Designing a minibinder against integration host factor subunit alpha

The target is bacterial integration host factor subunit alpha.

Target sequence: MTLTKADLIQQVYKKHEGLTKAQATESVEAFLRISKDALISGSDLLLSGFGKFNVKDKSSRRGRNPQTGDELTLEARRVVTFKPSGILRDKINA

Starting binder sequence: SAEELFLMAMAALALAREVAEELAAENPDPPEQEETHEDAIEERRTLRQLERIVEKARRIAERESQ

This is the structural model for those sequences.
Amino acid sequence: MTLTKADLIQQVYKKHEGLTKAQATESVEAFLRISKDALISGSDLLLSGFGKFNVKDKSSRRGRNPQTGDELTLEARRVVTFKPSGILRDKINA
Amino acid sequence: SAEELFLMAMAALALAREVAEELAAENPDPPEQEETHEDAIEERRTLRQLERIVEKARRIAERESQ
């Protein structure tokens, strides 16, 4: 069930002749950092042939005290979503 | 290739987990609110979806490597 970053790095290292494990690590970590930063900043991330990530902004709808102006901003939360492409669905359901 | 699909799926799951952790740290929900909050439920659904995709891609890669 649980796949980790270490598992991903091992697979990259295993499948690519000419990479050292350090190079595989750098590649995986760079991908994750760049992609995460783009999503956190509000950009969509399209992985062609696979799917699209989006960070969904949730508008604040409750927890505001109208009398004091006390803000319950815990309700304005962002969440990551993923929509598989048709190509991906075809590949995994075949 | 099936190996590329499997690698992409693992990378996507790892990414989703890191993003979810960072977003939760920005505005932590109280534990009770998290359990019933629609956004927390949607996030867990995203992670479970990707976990299933990883497992299916792994099986496809194993079949094609035979």

All structures and binding outcomes here are computed predictions, not measurements.

1. In your view, is the variant with binder mutations A12→L and H37→W a gain or a loss for binding? Result: a large predicted loss, so the starting design remains the running best. Binder A12 fits against target F50 and F53, while the binder's loop residue H37 has no stable partner. With both mutations, the binder can no longer be placed reliably on the target. Leucine may crowd the aromatic rings, but the tryptophan could also be responsible.

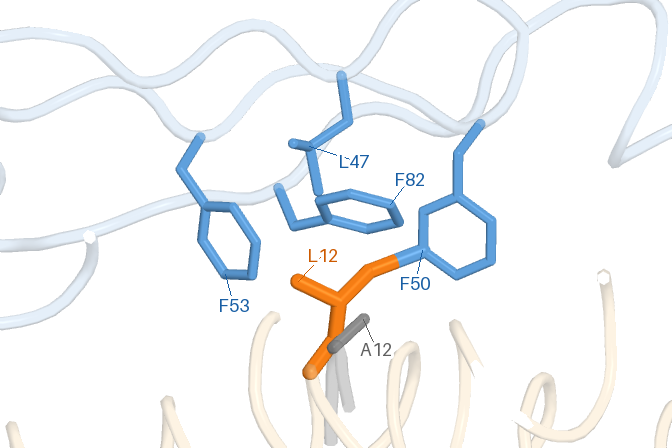
Binder mutation A12→L, with the old side chain in gray, the new one in orange, and target L47, F50, F53 and F82 in blue. In every panel, a dashed line is a polar contact in that particular model; only those that persist from model to model count as bonds in the text.

2. Is the L23→M variant a poorer binder than the running best? Result: yes, it is predicted to be poorer. Binder L23, in helix 1, nestles among target I40, V55, R78, V79 and V80. Methionine keeps only R78 and V80, and the salt bridges from binder E26 and D29 to target R78 and R77 disappear. Branched leucine seems to fill this site better than a flexible, unbranched chain.

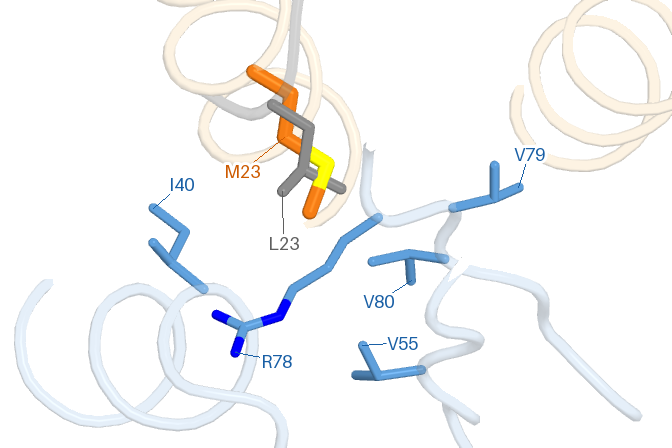
Binder mutation L23→M beside target I40, V55, R78, V79 and V80.

3. Does pairing L7→I with A14→L improve binding? Result: yes, in the prediction, and both mutations are carried forward. In helix 1, binder I7 keeps the old contact with target V12 and adds Q11 and K15. Binder L14 gives up alanine's contact with target L32 to reach L3, T4 and L8. Broader packing probably explains the gain, though neither mutation can be credited alone.

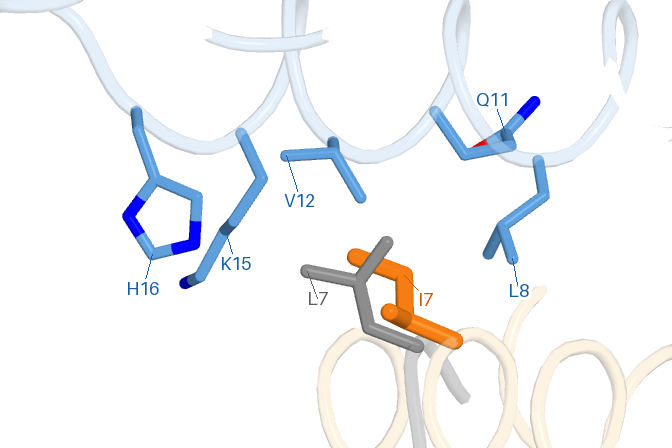
Binder mutation L7→I near target L8, Q11, V12 and K15.

4. Would you call L5→F with A24→K a gain or a loss? Result: seemingly neither, as modelled binding is about the same, and the running best stands. Binder L5 lies against target F50 and K91, and phenylalanine adds L88 without an evident payoff. Binder position 24 only grazes target R77, whether it holds alanine or lysine.

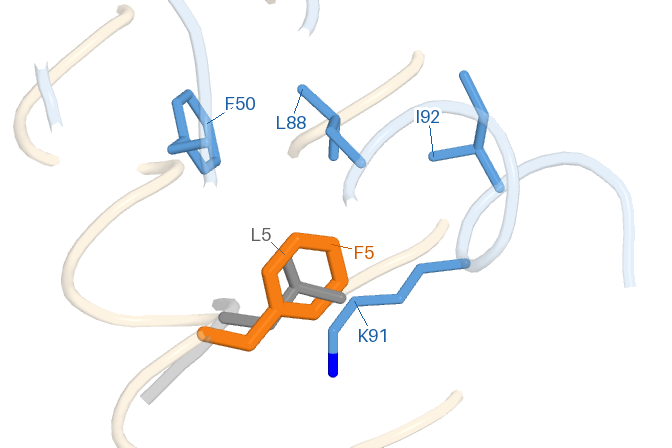
Binder mutation L5→F with target F50, L88, K91 and I92.

5. Does the L23→G variant bind less well than the running best? Result: yes, weaker binding is predicted. Glycine has no side chain to replace leucine's packing against target I40, V55 and R78 through V80, and it makes no lasting contact. It may also loosen binder helix 1. Taken with the methionine variant, this suggests that the site needs both nonpolar bulk and a particular shape.

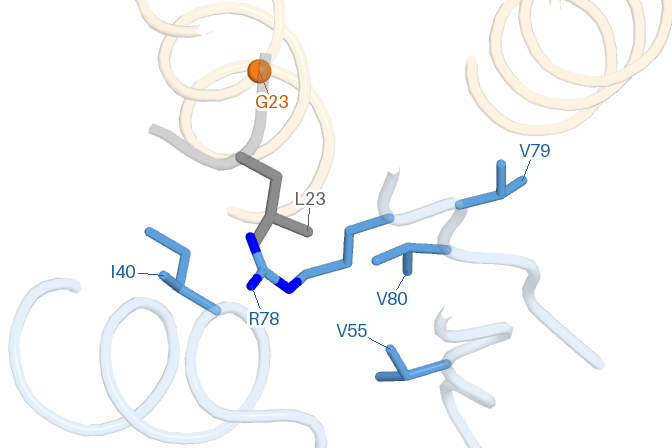
Binder mutation L23→G beside target I40, V55 and R78 through V80.

6. Does A11→V improve binding to the target? Result: no, the computed effect is roughly neutral, and alanine stays. Either side chain at this helix 1 position meets target L8 and F31, while the variant loses the contact between binder A16 and target F53. There appears to be room for valine, but it reaches no new partner.

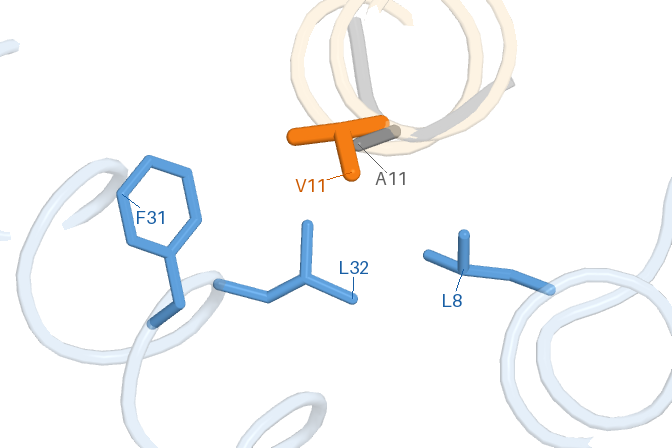
Binder mutation A11→V near target L8, F31 and L32.

7. Is E38→F a gain or a loss for binding, would you say? Result: a wash in the prediction, so it is not kept. Binder E38, at the start of helix 3, forms a salt bridge with target R61, which phenylalanine merely brushes. That salt bridge seems to contribute little, as is common for charge pairs exposed to water.

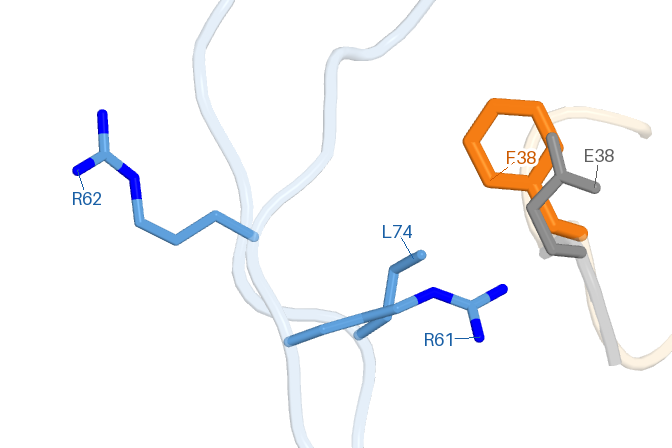
Binder mutation E38→F with target R61, R62 and L74.

8. Is the E38→P variant a poorer binder than the running best? Result: no, it is predicted to bind better and becomes the running best. Binder P38 trades the salt bridge to target R61 for packing against target L74. Proline often suits the first turn of a helix, so it may steady the backbone as well as supply a nonpolar contact. Removing the charge is unlikely to be the whole reason, since phenylalanine does that too.

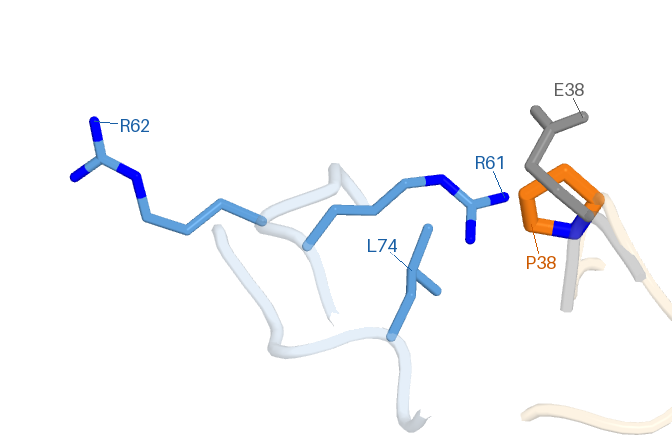
Binder mutation E38→P with target R61, R62 and L74.

9. Does L14→I improve binding? Result: no, it is roughly neutral in the model, and leucine stays. Binder I14 retains target L3, T4 and L8 and adds L32. Nearby, binder E18 leaves target L32 and forms a salt bridge with K36, while binder E22 loses target I40. The two aliphatic side chains appear to serve about equally well.

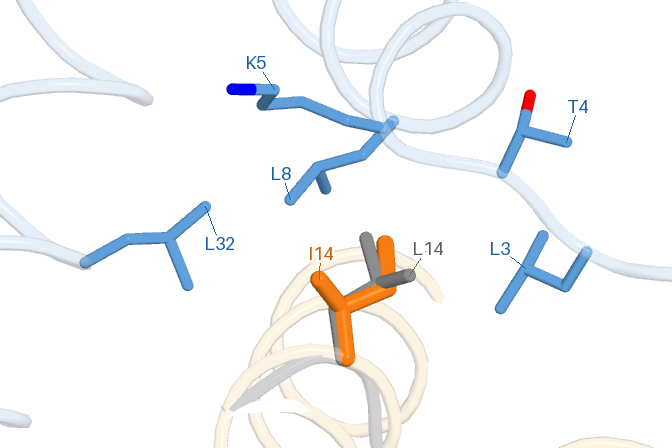
Binder mutation L14→I among target L3, T4, L8 and L32.

10. Do you expect a gain or a loss from I7→K together with L15→K? Result: a large loss is predicted, and neither is kept. In the running best, binder I7 touches target Q11, V12 and K15, and binder L15 sits among target S35, K36, L39 and F53. The variant yields no dependable bound arrangement. Burying positive charge against nonpolar residues, close to the target's own lysines, is a likely cause, though the blame cannot be divided between the mutations.

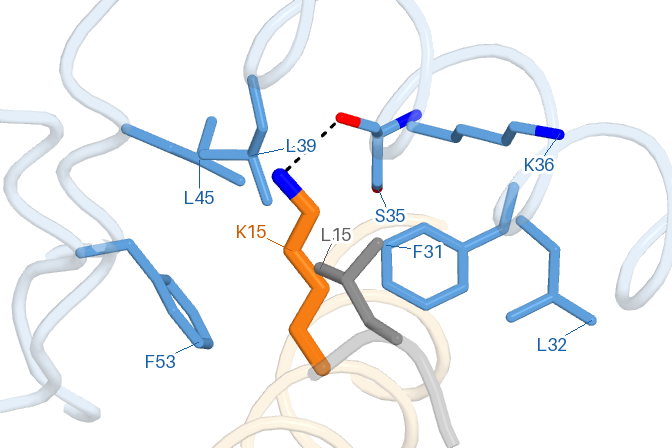
Binder mutation L15→K near target F31, S35, K36, L39 and F53.

11. Is the Q49→M variant a poorer binder than the running best? Result: no, it is predicted to be equivalent, and glutamine stays. Both side chains rest against target P84 from binder helix 3. Binder M8 gains a contact with target L47, but making position 49 less polar brings no clear benefit.

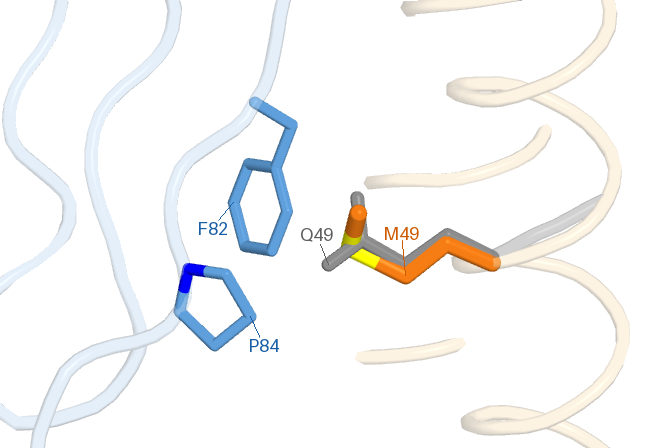
Binder mutation Q49→M beside target F82 and P84.

12. Does combining A12→M with E43→S improve binding? Result: no, it makes predicted binding worse. Binder M12 adds target F31 and L47 to alanine's F50 and F53, but binder A11 loses target F31 and binder I53 loses target F50, which suggests crowding. In helix 3, serine forfeits binder E43's salt bridge to target R77, its packing against V79 and V80, and its hydrogen bond to the V80 backbone. Either mutation could account for the decline.

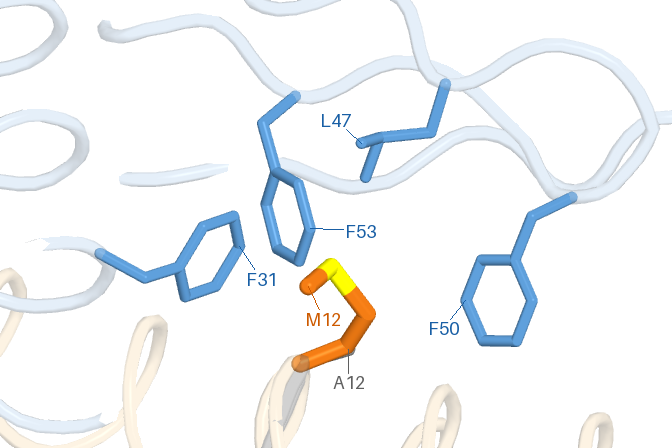
Binder mutation A12→M among target F31, L47, F50 and F53.

13. Would you judge D39→E with E42→Y a gain or a loss? Result: seemingly a loss, going by the prediction. In helix 3, binder E39 preserves aspartate's contacts with target K58, R61 and R77 and adds V79. Binder Y42 also meets target V79, but gives up glutamate's salt bridges to K56 and K58. Losing an acid beside these lysines is a plausible cause, although it is not tested alone.

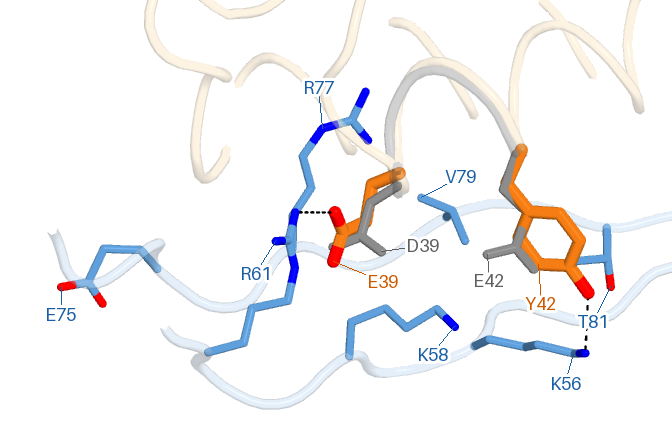
Binder mutations D39→E and E42→Y with target K56, K58, R61, R77 and V79.

14. Does the H37→N variant bind less well than the running best? Result: no, its computed binding is equivalent, and histidine stays. Binder H37 now leans on target L74 from its loop, whereas asparagine hardly reaches it. Binder T46 meanwhile gains packing against target V80, so the histidine contact may be either minor or compensated.

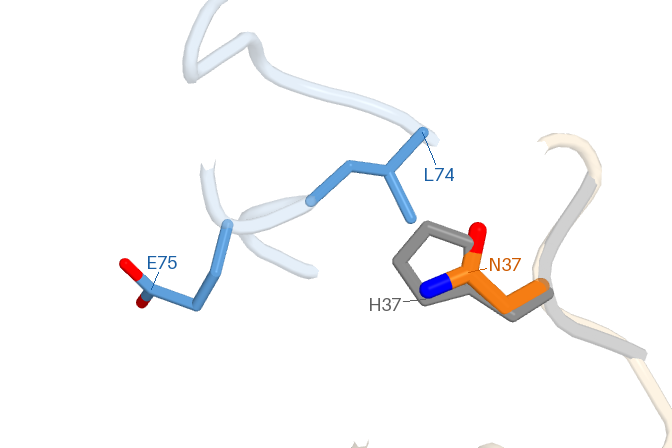
Binder mutation H37→N near target L74 and E75.

15. Does E4→L with D39→S improve binding? Result: no, the pair is predicted to be roughly neutral and is not kept. Binder position 4, in helix 1, only skims target K15 with either residue. Binder S39 loses aspartate's salt bridge to target R61 and its contact with K58, but hydrogen-bonds to the R77 backbone. Binder H37 gains a hydrogen bond to the backbone of target E75, so new polar contacts may offset the lost ones.

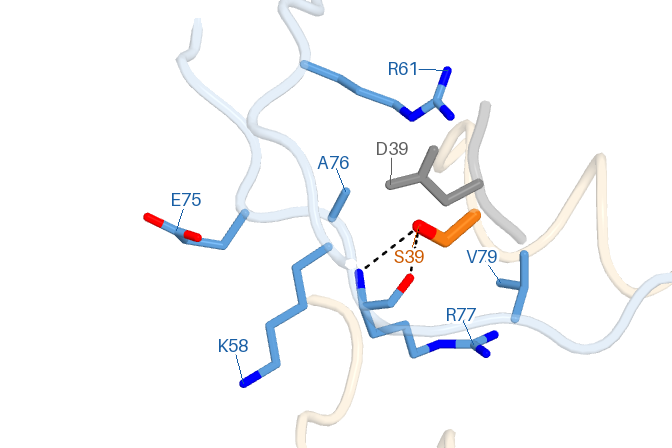
Binder mutation D39→S with target K58, R61, E75 and R77.

16. In your view, is A9→L a gain or a loss for binding? Result: a large predicted loss. Binder A9, in helix 1, lies against target F50, and leucine additionally reaches L88. However, in binder helix 3, L50 loses target F53 and I53 loses target F50. The larger side chain probably acts as a wedge, disturbing the neighbouring helix's fit against the aromatic patch.

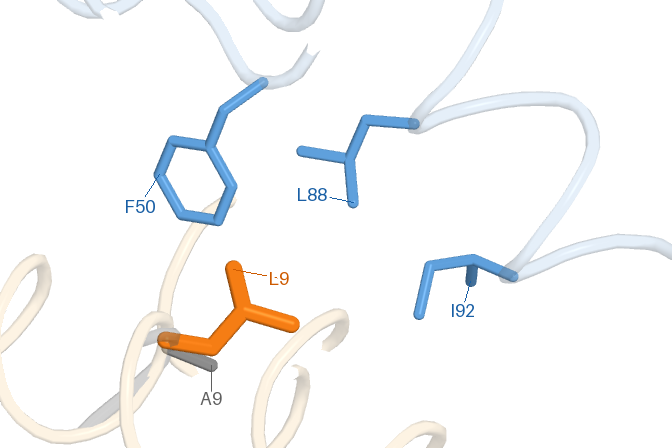
Binder mutation A9→L beside target F50, L88 and I92.

17. Is the E3→Q variant a poorer binder than the running best? Result: no, it is modelled as equivalent, and glutamate stays. Near the start of helix 1, binder E3's salt bridge to target K15 gives way to a hydrogen bond with target Q11. One polar interaction apparently substitutes for the other.

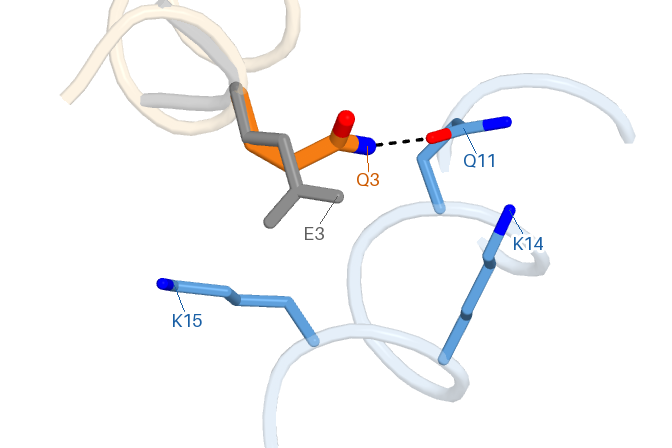
Binder mutation E3→Q near target Q11, K14 and K15.

18. Does L14→Y together with E26→R improve binding? Result: no, predicted binding is worse. Binder Y14 reaches target K5 and L32 but loses L8, and binder R17 no longer hydrogen-bonds to the backbone of target L3. Further along helix 1, binder R26 loses glutamate's salt bridge to target R78 and only grazes I40. An oversized ring, repulsion between arginines, or both may be at work.

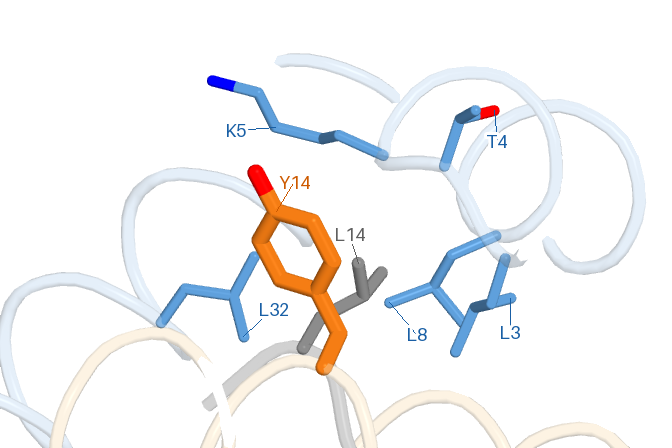
Binder mutation L14→Y among target L3, T4, K5, L8 and L32.

19. Would you call L13→I with D29→L a gain or a loss? Result: a predicted gain, and both mutations are kept. In helix 1, binder I13 makes less contact with target L3 than leucine does. Binder L29, in a loop, still lies against target R77 but cannot form aspartate's salt bridge, and binder E43 loses its bridge to R77 too. However, binder N27 gains a hydrogen bond to target E75, plus packing and a hydrogen bond from its own backbone to target R77. A better-seated loop may explain the gain, but neither mutation is tested separately.

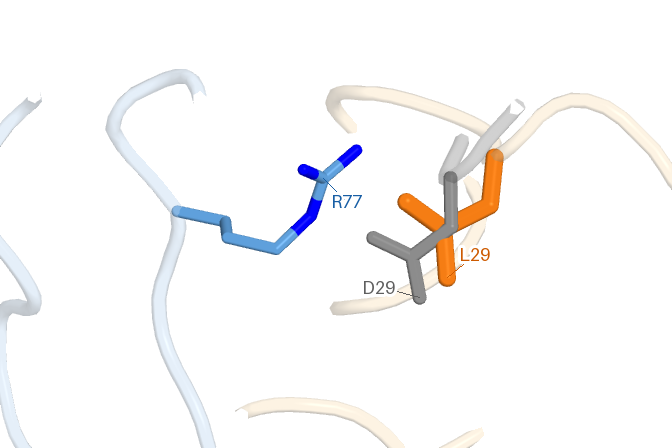
Binder mutation D29→L beside target R77.

The best design overall carries L7→I, L13→I, A14→L, D29→L and E38→P, and is predicted to bind far better than the starting design.

Final binder sequence: SAEELFIMAMAAILLAREVAEELAAENPLPPEQEETHPDAIEERRTLRQLERIVEKARRIAERESQ

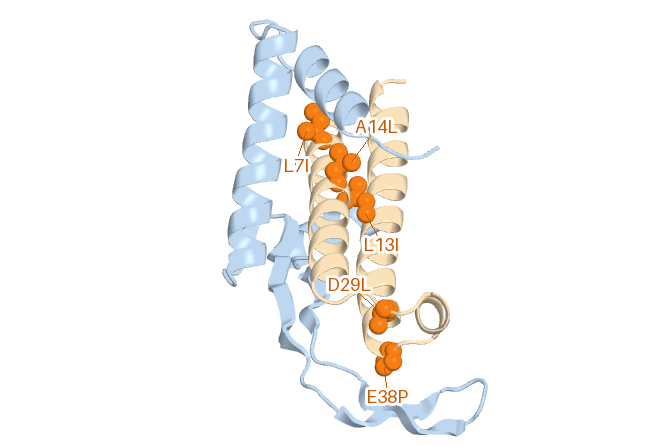
The whole final complex, with the target in pale blue, the binder in pale orange, and side chains that differ from the start as orange spheres.

Against this target, the predictions favor a closely fitted nonpolar face on binder helix 1, supported by helix 3. Alanines at binder positions 9 and 12 suit the aromatic patch of target F50 and F53, apparently leaving room for binder L50 and I53. Branched aliphatic side chains suit the surrounding sites, with isoleucine at binder position 7, leucine or isoleucine at 14, and leucine at 15 and 23.

Around that core, the favored design keeps binder E22, E26 and E42 facing target K36, R78 and the K56 and K58 pair, respectively. Binder R17, N27, E43 and T46 hydrogen-bond to the target's backbone. Proline is favored at binder position 38, beside target L74, as is the combination of binder I13 and L29. The salt bridges from binder positions 3, 29, 38 and 39 appear replaceable.

The predictions argue against bulk at binder position 9 and against glycine or methionine at 23. With less certainty, because the mutations come in pairs, they also disfavor larger residues at binder position 12, lysines at 7 and 15, tyrosine at 14, and loss of the acids at 26 and 42. Above all, they favor side chains that fit the target without displacing the nonpolar packing around them.